# Side-chain swaps in a nanobody against a Lysobacter PqqD family protein

The starting design is a 117-residue nanobody, set against a largely helical face of a PqqD family protein from Lysobacter. All structures and binding outcomes here are computed predictions, not measurements.

Target sequence: MNADDSVRKADGVRWRPVPQAECLMVFSPHSGRIHWLALDTWLLFELCDGRNVDAVARGYAELAGDKLGGGDARARAERGLASLLGSRLIEAAPA

Starting nanobody: DVQLVESGGGVVQPGGSLRLSCVASGYTLFADIAGWYRQAPGKEREKVAHITRSGALLYADSAKGRFTISRDESKNTVYLQMNSLRPEDTAAYYCRAWNVTGDLDYWGQGTLVTVSS

Predicted complex (target, then binder):
């Protein structure tokens, strides 16, 4: 996954916030399962609207980075995006 | 045009509460993020609380447990409920609405909160 790749929510995925539990409930037709996204992964998922990986990582770092070093925030964002991709909750496309 | 207008600041005793409001005019709240920053005299501006378009809530450690951010979309308004206020919460509080891509980034002019006996 390259910094210029675009990321977006996978086709047919639906979601609902559960604010009292600080999580996002996501249903994927690809897995047939409900996925529960904790806050960090929820933030990354939300930002996957066709913007590139670099923009997602910058947005995540601004929102969550005051608890992390700048390099750590980016690495954490990239790991979270890889997890979302592996779960087929998002899709990536080259620039 | 978008304007963000804060209100609800004032002078309050330690342990007191205030509710700040931020009203967006001329434009609906369709930025990625809305939230609150504050700047105390002689200090850098710092994050207080944010709410995302989908409703994720993020708080600075200093605000957790005492402050609550919320949004009323029908009024184009974001709120900050501040409880158990301390003298170190004294600052100018600023509303911000922005996109992480940087193509939208609006700030209010600020509202002053003073916590003192």
């Amino acid at each position: 996954m390259n910094a210029d790749d675009s990321v977006r929510k996978a086709d047919g995925v639906r979601w609902r916030p559960v604010p009292q539990a600080e999580c996002l409930m996501v249903f994927s037709p690809h897995s047939g399962r409900i996925h529960w996204l904790a806050l960090d992964t929820w933030l990354l998922f939300e930002l996957c609207d066709g913007r590139n990986v670099d923009a997602v990582a910058r947005g995540y770092a601004e929102l969550a980075g005051d608890k992390l070093g700048g390099g750590d925030a980016r690495a954490r964002a990239e790991r979270g995006l890889a997890s979302l991709l592996g779960s087929r909750l998002i899709e990536a496309a080259p620039a | 045009d978008v304007q963000l207008v804060e209100s609800g600041g004032g002078v309050v005793q330690p342990g007191g509460s205030l509710r700040l409001s931020c009203v967006a005019s001329g434009y609906t709240l369709f930025a990625d993020i809305a939230g609150w920053y504050r700047q105390a005299p002689g200090k850098e501006r710092e994050k207080v609380a944010h709410i995302t378009r989908s409703g994720a809530l993020l708080y600075a450690d200093s605000a957790k447990g005492r402050f609550t951010i919320s949004r009323d979309e029908s009024k184009n308004t974001v709120y900050l409920q501040m409880n158990s206020l301390r003298p170190e919460d004294t600052a100018a509080y600023y509303c911000r609405a922005w996109n992480v891509t940087g193509d939208l980034d609006y700030w209010g002019q600020g509202t002053l909160v003073t916590v003192s006996s």

Numbering is sequential along each chain, not by an antibody scheme.

In CDR2, the binder's Thr52, Ser54 and Arg53 backbone hydrogen-bond to target Glu46, while its Ala56 rests on target Trp42 and its Leu58 on target Leu43 and Leu63. The binder's Ile33 and Trp98 also meet that leucine at 63, and its Val100 lies against target Leu47, Arg51 and Gly59. Salt bridges join binder Asp32, Lys47, Asp61 and Arg96 to target Arg51, Asp66, Lys67 and Glu62, respectively.

## Step 1: S54L/R96H

In complex with the target, S54L/R96H is predicted to be affinity-neutral. Leu54 gives up serine's side-chain hydrogen bonds to target Trp42 and Glu46, but packs against target Trp15 and Glu46. His96 loses the salt bridge to target Glu62. The swaps may offset each other, or both may matter little.

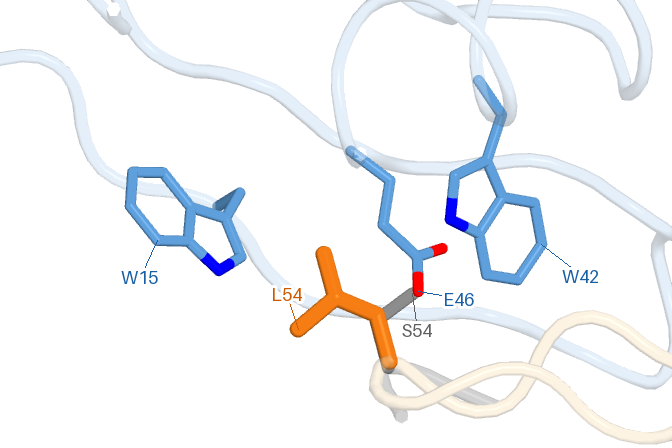
S54L with target Trp15, Trp42 and Glu46, showing the old side chain in gray, the new in orange and target residues in blue. Dashes in these pictures mark polar contacts in a single prediction; the discussion ignores those that don't recur across predictions.

## Step 2: A56Y

Given A56Y, the variant is expected to bind far less well than the running best. Where alanine meets target Trp42, tyrosine also reaches target Leu39 and Leu43, and binder Leu58 loses its hold on the latter. The large ring probably crowds a snug spot.

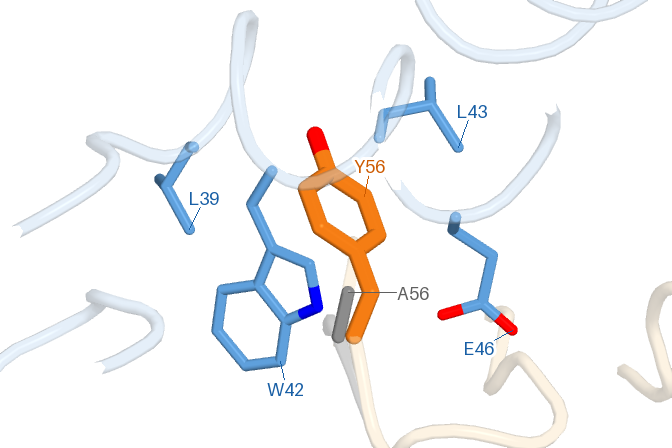
A56Y with target Leu39, Trp42, Leu43 and Glu46.

## Step 3: T52F/S54V

Following T52F/S54V, the model has the target bound worse than by the running best. Phe52 packs against target Leu43, Glu46 and Leu63, and Val54 reaches target Trp15 and Leu24. Neither side chain can hydrogen-bond to target Glu46 as the old hydroxyls do. New backbone bonds to that carboxylate apparently fail to compensate, and binder Ile33 and Lys47 lose their contacts.

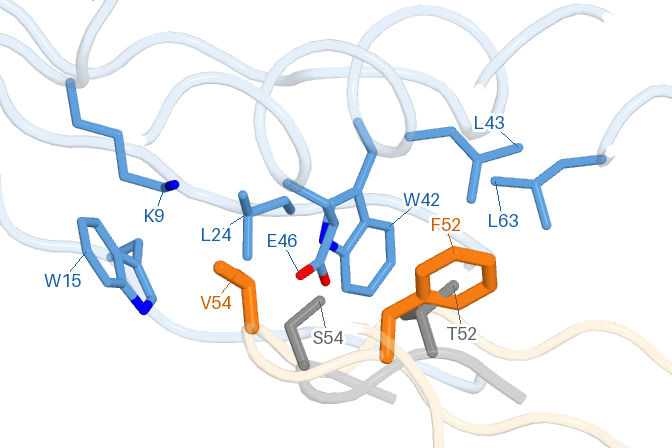
T52F/S54V with target Lys9, Trp15, Leu24, Trp42, Leu43, Glu46 and Leu63.

## Step 4: D32G

The thing to know about D32G is that it leaves the predicted interaction about the same. Glycine removes both the salt bridge to target Arg51 and a like-charge encounter with target Asp49, so attraction and repulsion may roughly cancel here.

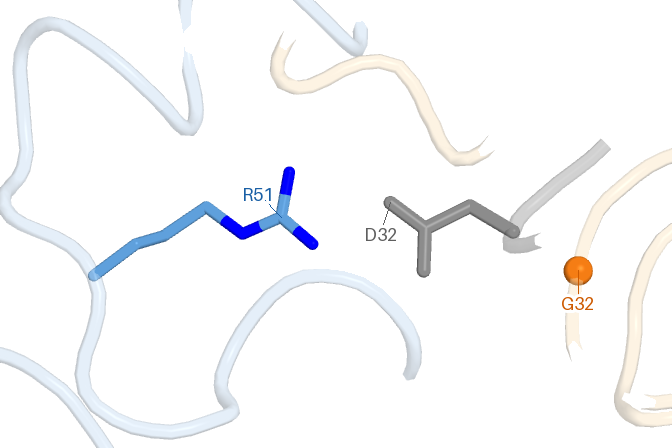
D32G with target Arg51.

## Step 5: T52P/A56L

T52P/A56L is predicted to reduce affinity sharply. The model cannot place this variant reliably, so there are no new contacts to read. Proline removes the hydroxyl that bonds to target Glu46 and constrains the backbone, while leucine adds bulk beside target Trp42. Either could be responsible.

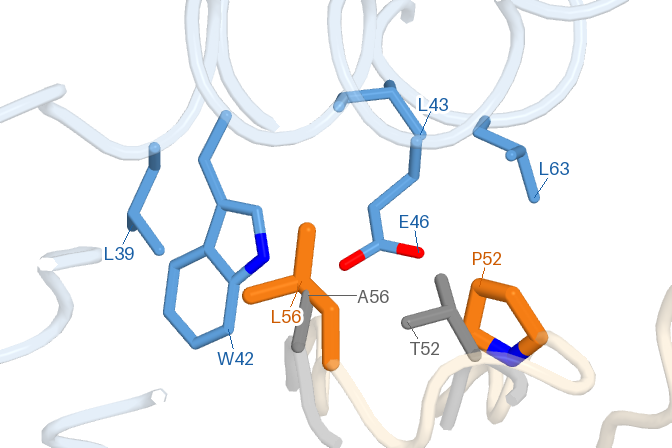
T52P/A56L with target Leu39, Trp42, Leu43, Glu46 and Leu63.

## Step 6: G55H

With G55H, binding is expected to roughly equal the running best. Glycine and histidine both merely graze target Trp42, suggesting room for a side chain but little for it to grip. Binder Asp61 loses its salt bridge to target Lys67 without evident cost.

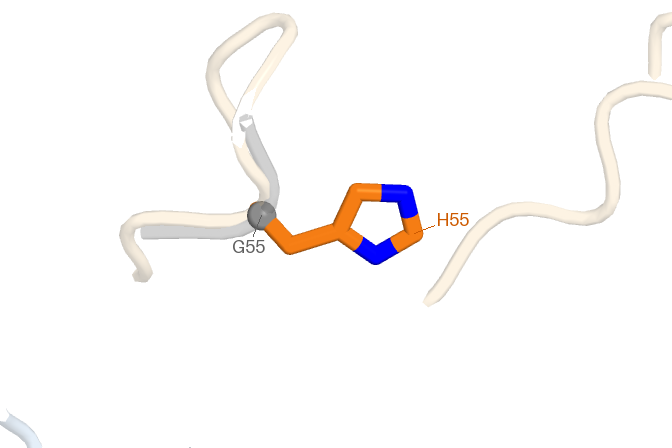
G55H, with no target residue near enough to be drawn.

## Step 7: D32S

After D32S, the target should be bound about as well as by the running best, according to the prediction. Serine drops the bridge to target Arg51 and finds no lasting partner. As with glycine, the acid seems dispensable.

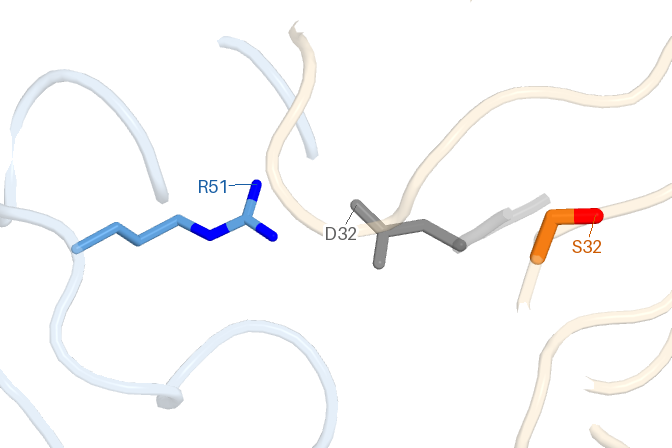
D32S with target Arg51.

## Step 8: I33R

I33R weakens the modelled interaction. Arginine still packs against target Leu63, but brings a long, charged side chain to a hydrophobic contact. Binder Trp98 gains a hydrogen bond to target Glu62, while binder Arg96 loses its bridge there and binder Val100 leaves target Leu47. Arginine probably unsettles the neighboring CDR3.

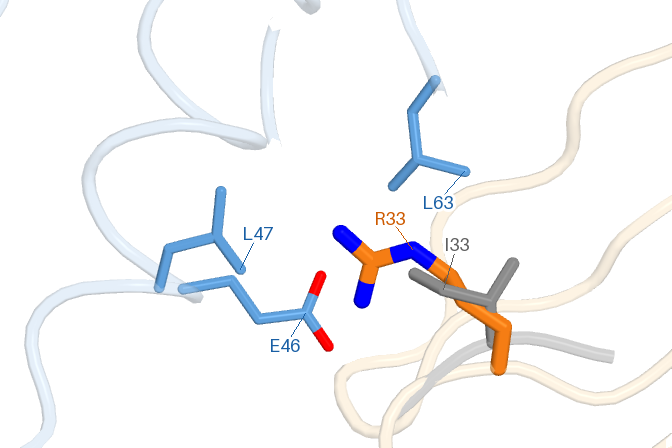
I33R with target Glu46, Leu47 and Leu63.

## Step 9: L58W/V100D

L58W/V100D comes out as a large loss of predicted affinity. Trp58 lies against target Lys67 instead of Leu43 and Leu63. Asp100 gains a salt bridge to target Arg51 but abandons target Leu47, and binder Asp32 and Lys47 lose their bridges. Giving up packing on the target's leucines is a plausible cause, though the swaps cannot be separated.

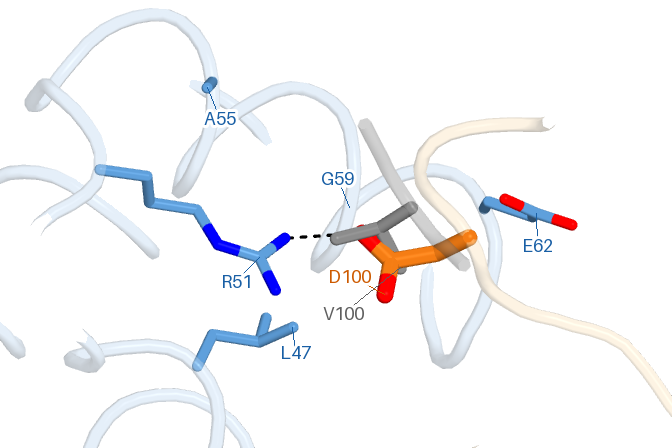
V100D with target Leu47, Arg51, Ala55, Gly59 and Glu62.

## Step 10: I33V

Given I33V, the variant is expected to surpass the running best in binding, and it is carried forward. Valine, one carbon smaller, keeps the contact with target Leu63. Binder Val100 shifts from target Leu47 to Leu63, and binder Trp98 hydrogen-bonds to target Glu62, although binder Lys47 loses its salt bridge. The trim may let CDR3 settle more comfortably.

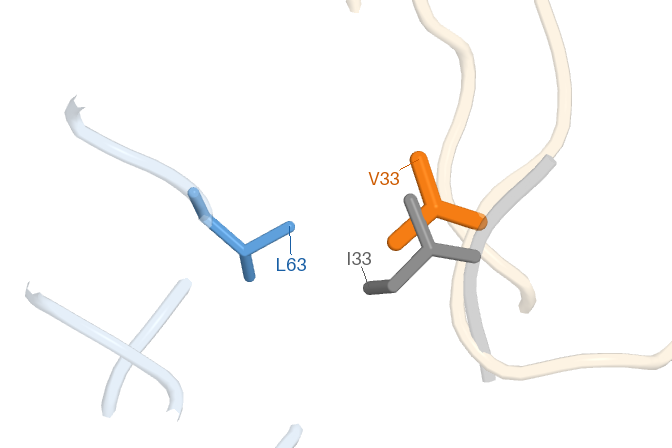
I33V with target Leu63.

## Step 11: S54M

Following S54M, the target is predicted to be bound better, making this the running best. Methionine trades serine's side-chain hydrogen bonds for packing against target Trp15, Leu24 and Phe45, while keeping the backbone bond to target Glu46. Its flexible, unbranched chain seems to suit this hydrophobic pocket, reaching a phenylalanine that neither leucine nor valine packs against.

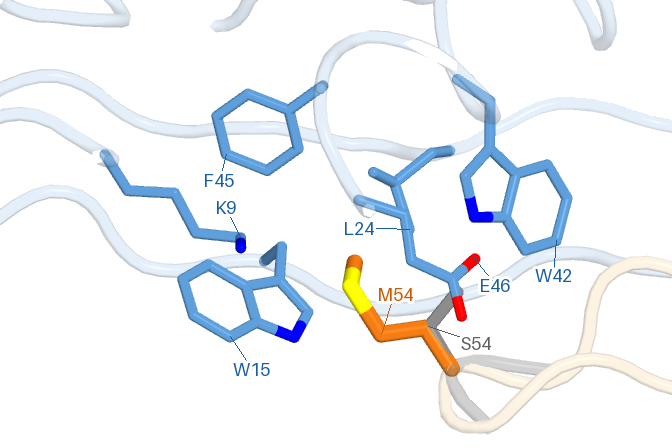
S54M with target Lys9, Trp15, Leu24, Trp42, Phe45 and Glu46.

## Step 12: D32V

D32V leaves computed binding essentially unchanged. The bridge to target Arg51 and the repulsion from target Asp49 go, valine makes no stable contact, and binder Val100 regains target Leu47. This position appears indifferent to all the replacements tried.

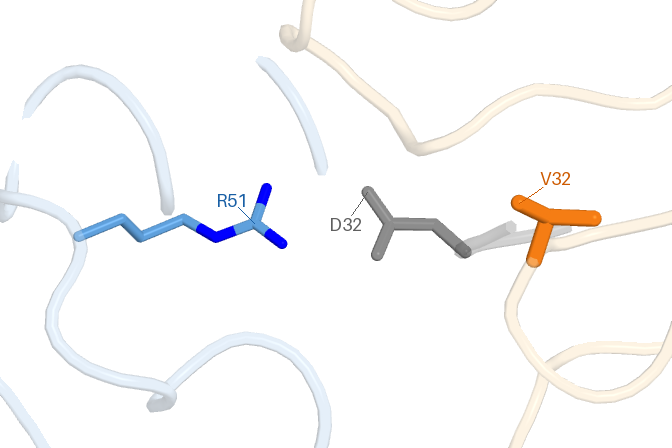
D32V with target Arg51.

## Step 13: A56P

A56P is predicted to be strongly affinity-reducing. Proline keeps target Trp42 and adds target Leu39, but binder Leu57 leaves target Pro19, binder Trp98 loses its bond to target Glu62, and binder Val100 comes off target Leu63. The rigid ring may distort CDR2 and shift the whole fit.

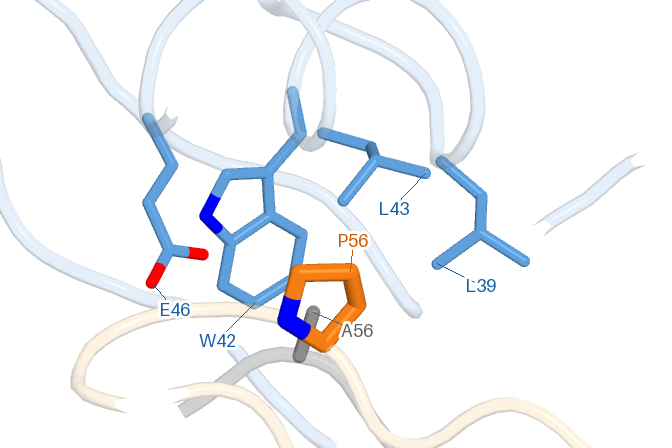
A56P with target Leu39, Trp42, Leu43 and Glu46.

## Step 14: T28D/T101N

With T28D/T101N, the variant is expected to outdo the running best in binding, so both swaps stay. Position 28 has no lasting target contact before or after. Threonine at 101 only brushes target Arg51 and Ala55, whereas asparagine hydrogen-bonds to the first and packs against the second. Binder Val100 adds a backbone bond to that arginine and packing on target Leu47, while binder Asp32 and Arg96 lose their salt bridges. The contacts point toward Asn101, but neither swap is tested alone.

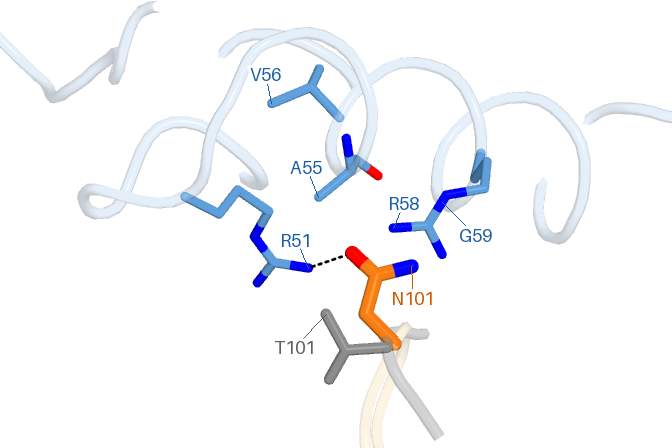
T101N with target Arg51, Ala55, Val56, Arg58 and Gly59.

## Step 15: M54R/W98Y

After M54R/W98Y, the model has the target bound far worse. Arg54 keeps target Trp15 and Glu46 but loses Leu24 and Phe45, putting a charge by the hydrophobic pocket. Tyr98 packs against target Glu62 without tryptophan's hydrogen bond. Both losses could contribute.

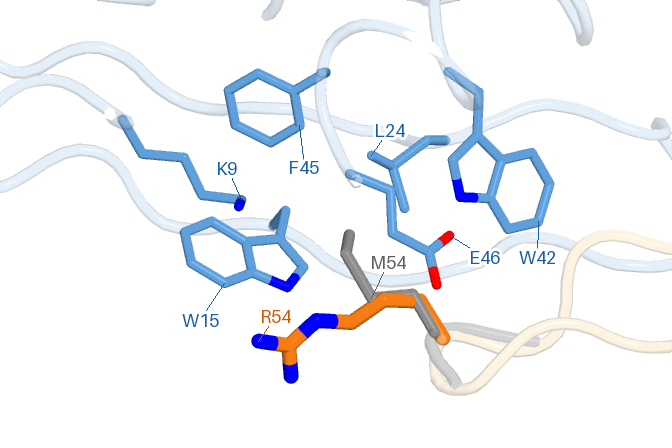
M54R with target Lys9, Trp15, Leu24, Trp42, Phe45 and Glu46.

## Step 16: Y59D

Y59D greatly weakens the predicted interaction. Neither residue holds a target contact, so direct contacts do not explain this. Elsewhere, binder Val33 leaves target Leu63 and binder Val100 leaves target Leu47. The tyrosine may support the nanobody's own structure.

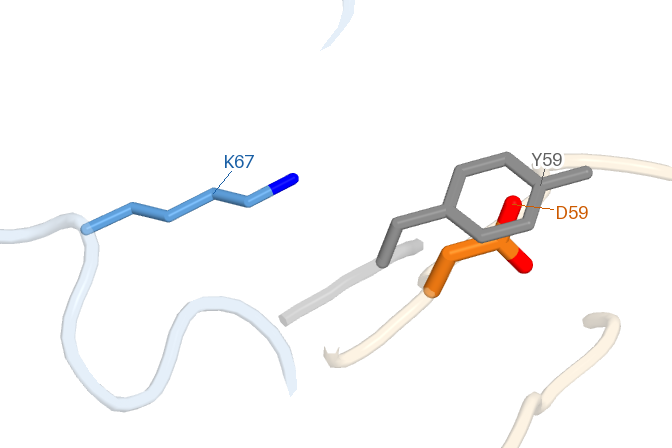
Y59D with target Lys67.

## Step 17: T52N

T52N is computed to cut affinity heavily. Asparagine still hydrogen-bonds to target Glu46, yet binder Leu58 loses its packing on target Leu39, Leu43 and Leu63. Threonine's compact, branched shape probably matters alongside its hydrogen bond, perhaps by keeping that leucine seated.

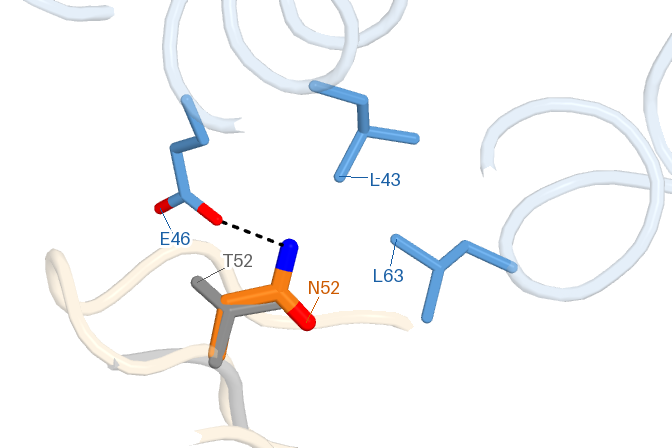
T52N with target Leu43, Glu46 and Leu63.

## Step 18: R96K/V100A

Given R96K/V100A, binding is expected to fall short of the running best. Lysine, like arginine here, hardly reaches target Glu62. Ala100 loses valine's packing on target Leu47, Gly59 and Leu63 and its backbone bond to target Arg51, and binder Asn101 leaves target Ala55. The smaller residue at 100 is the likelier cause, though it is not isolated.

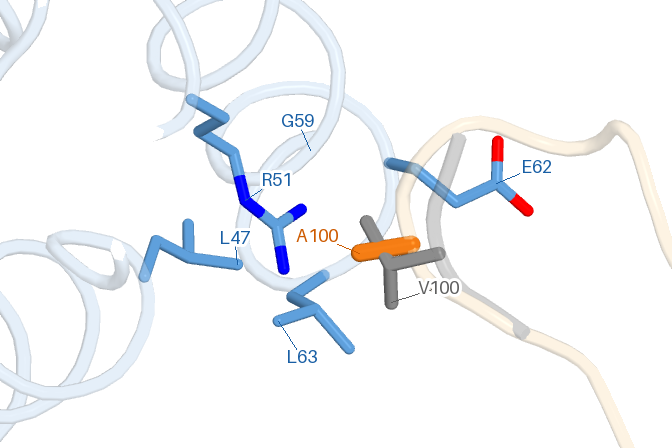
V100A with target Leu47, Arg51, Gly59, Glu62 and Leu63.

## Step 19: A56V/L57E

Following A56V/L57E, the target is predicted to be bound worse. Val56 extends from target Trp42 to Leu43, while binder Leu58 loses target Leu39 and Leu43, echoing the apparent crowding with tyrosine. Glu57 gives up leucine's packing on target Pro19 and only skims target Leu39. Either swap could be costly.

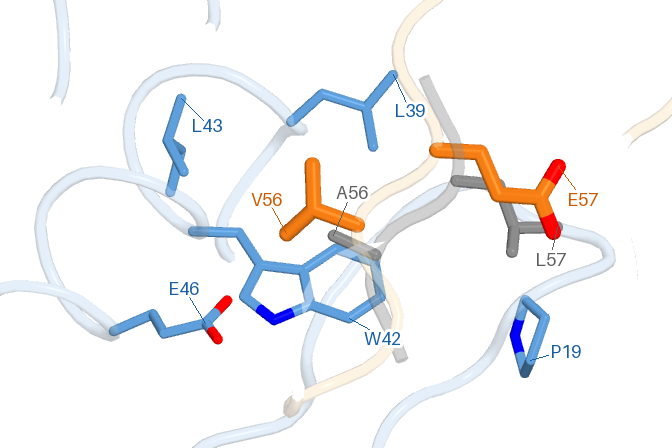
A56V/L57E with target Pro19, Leu39, Trp42, Leu43 and Glu46.

## The resulting design

The overall best carries T28D/I33V/S54M/T101N. It is predicted to bind far better than the starting design, with a confidently modelled interface.

Final nanobody: DVQLVESGGGVVQPGGSLRLSCVASGYDLFADVAGWYRQAPGKEREKVAHITRMGALLYADSAKGRFTISRDESKNTVYLQMNSLRPEDTAAYYCRAWNVNGDLDYWGQGTLVTVSS

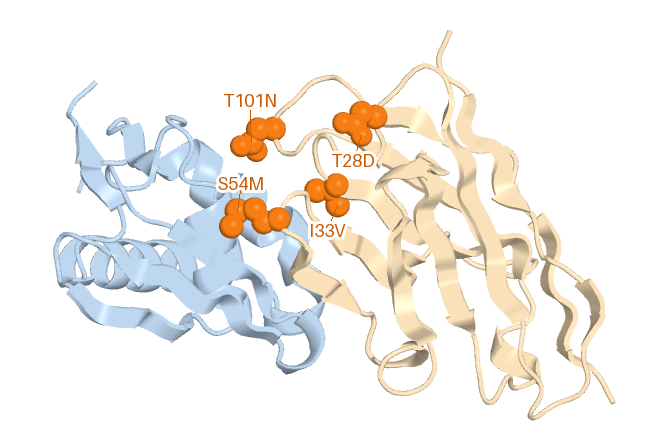
The final complex, with the target in pale blue, the binder in pale orange and side chains that differ from the start as orange spheres.

## What this target wants

The predictions favor a closely fitted CDR2. Binder Thr52 and the backbone at 53 and 54 hydrogen-bond to target Glu46, and a long, flexible hydrophobe, Met54, reaches target Trp15, Leu24 and Phe45. Position 56 does best as a small alanine against target Trp42, followed by binder Leu57 on target Pro19 and binder Leu58 across target Leu39, Leu43 and Leu63.

Beside that, they favor valines at binder positions 33 and 100 around target Leu63, with hydrogen bonds from binder Trp98 to target Glu62 and from binder Asn101 to target Arg51. The starting salt bridges seem expendable, since none survives in the final design, and binder positions 32 and 55 tolerate the swaps tried.

The predictions argue against bulk or proline at binder position 56, replacing binder Thr52, putting an acid in place of binder Tyr59, and placing charges at hydrophobic contacts. Extra contacts from a new side chain are a poor guide when its neighbors lose theirs.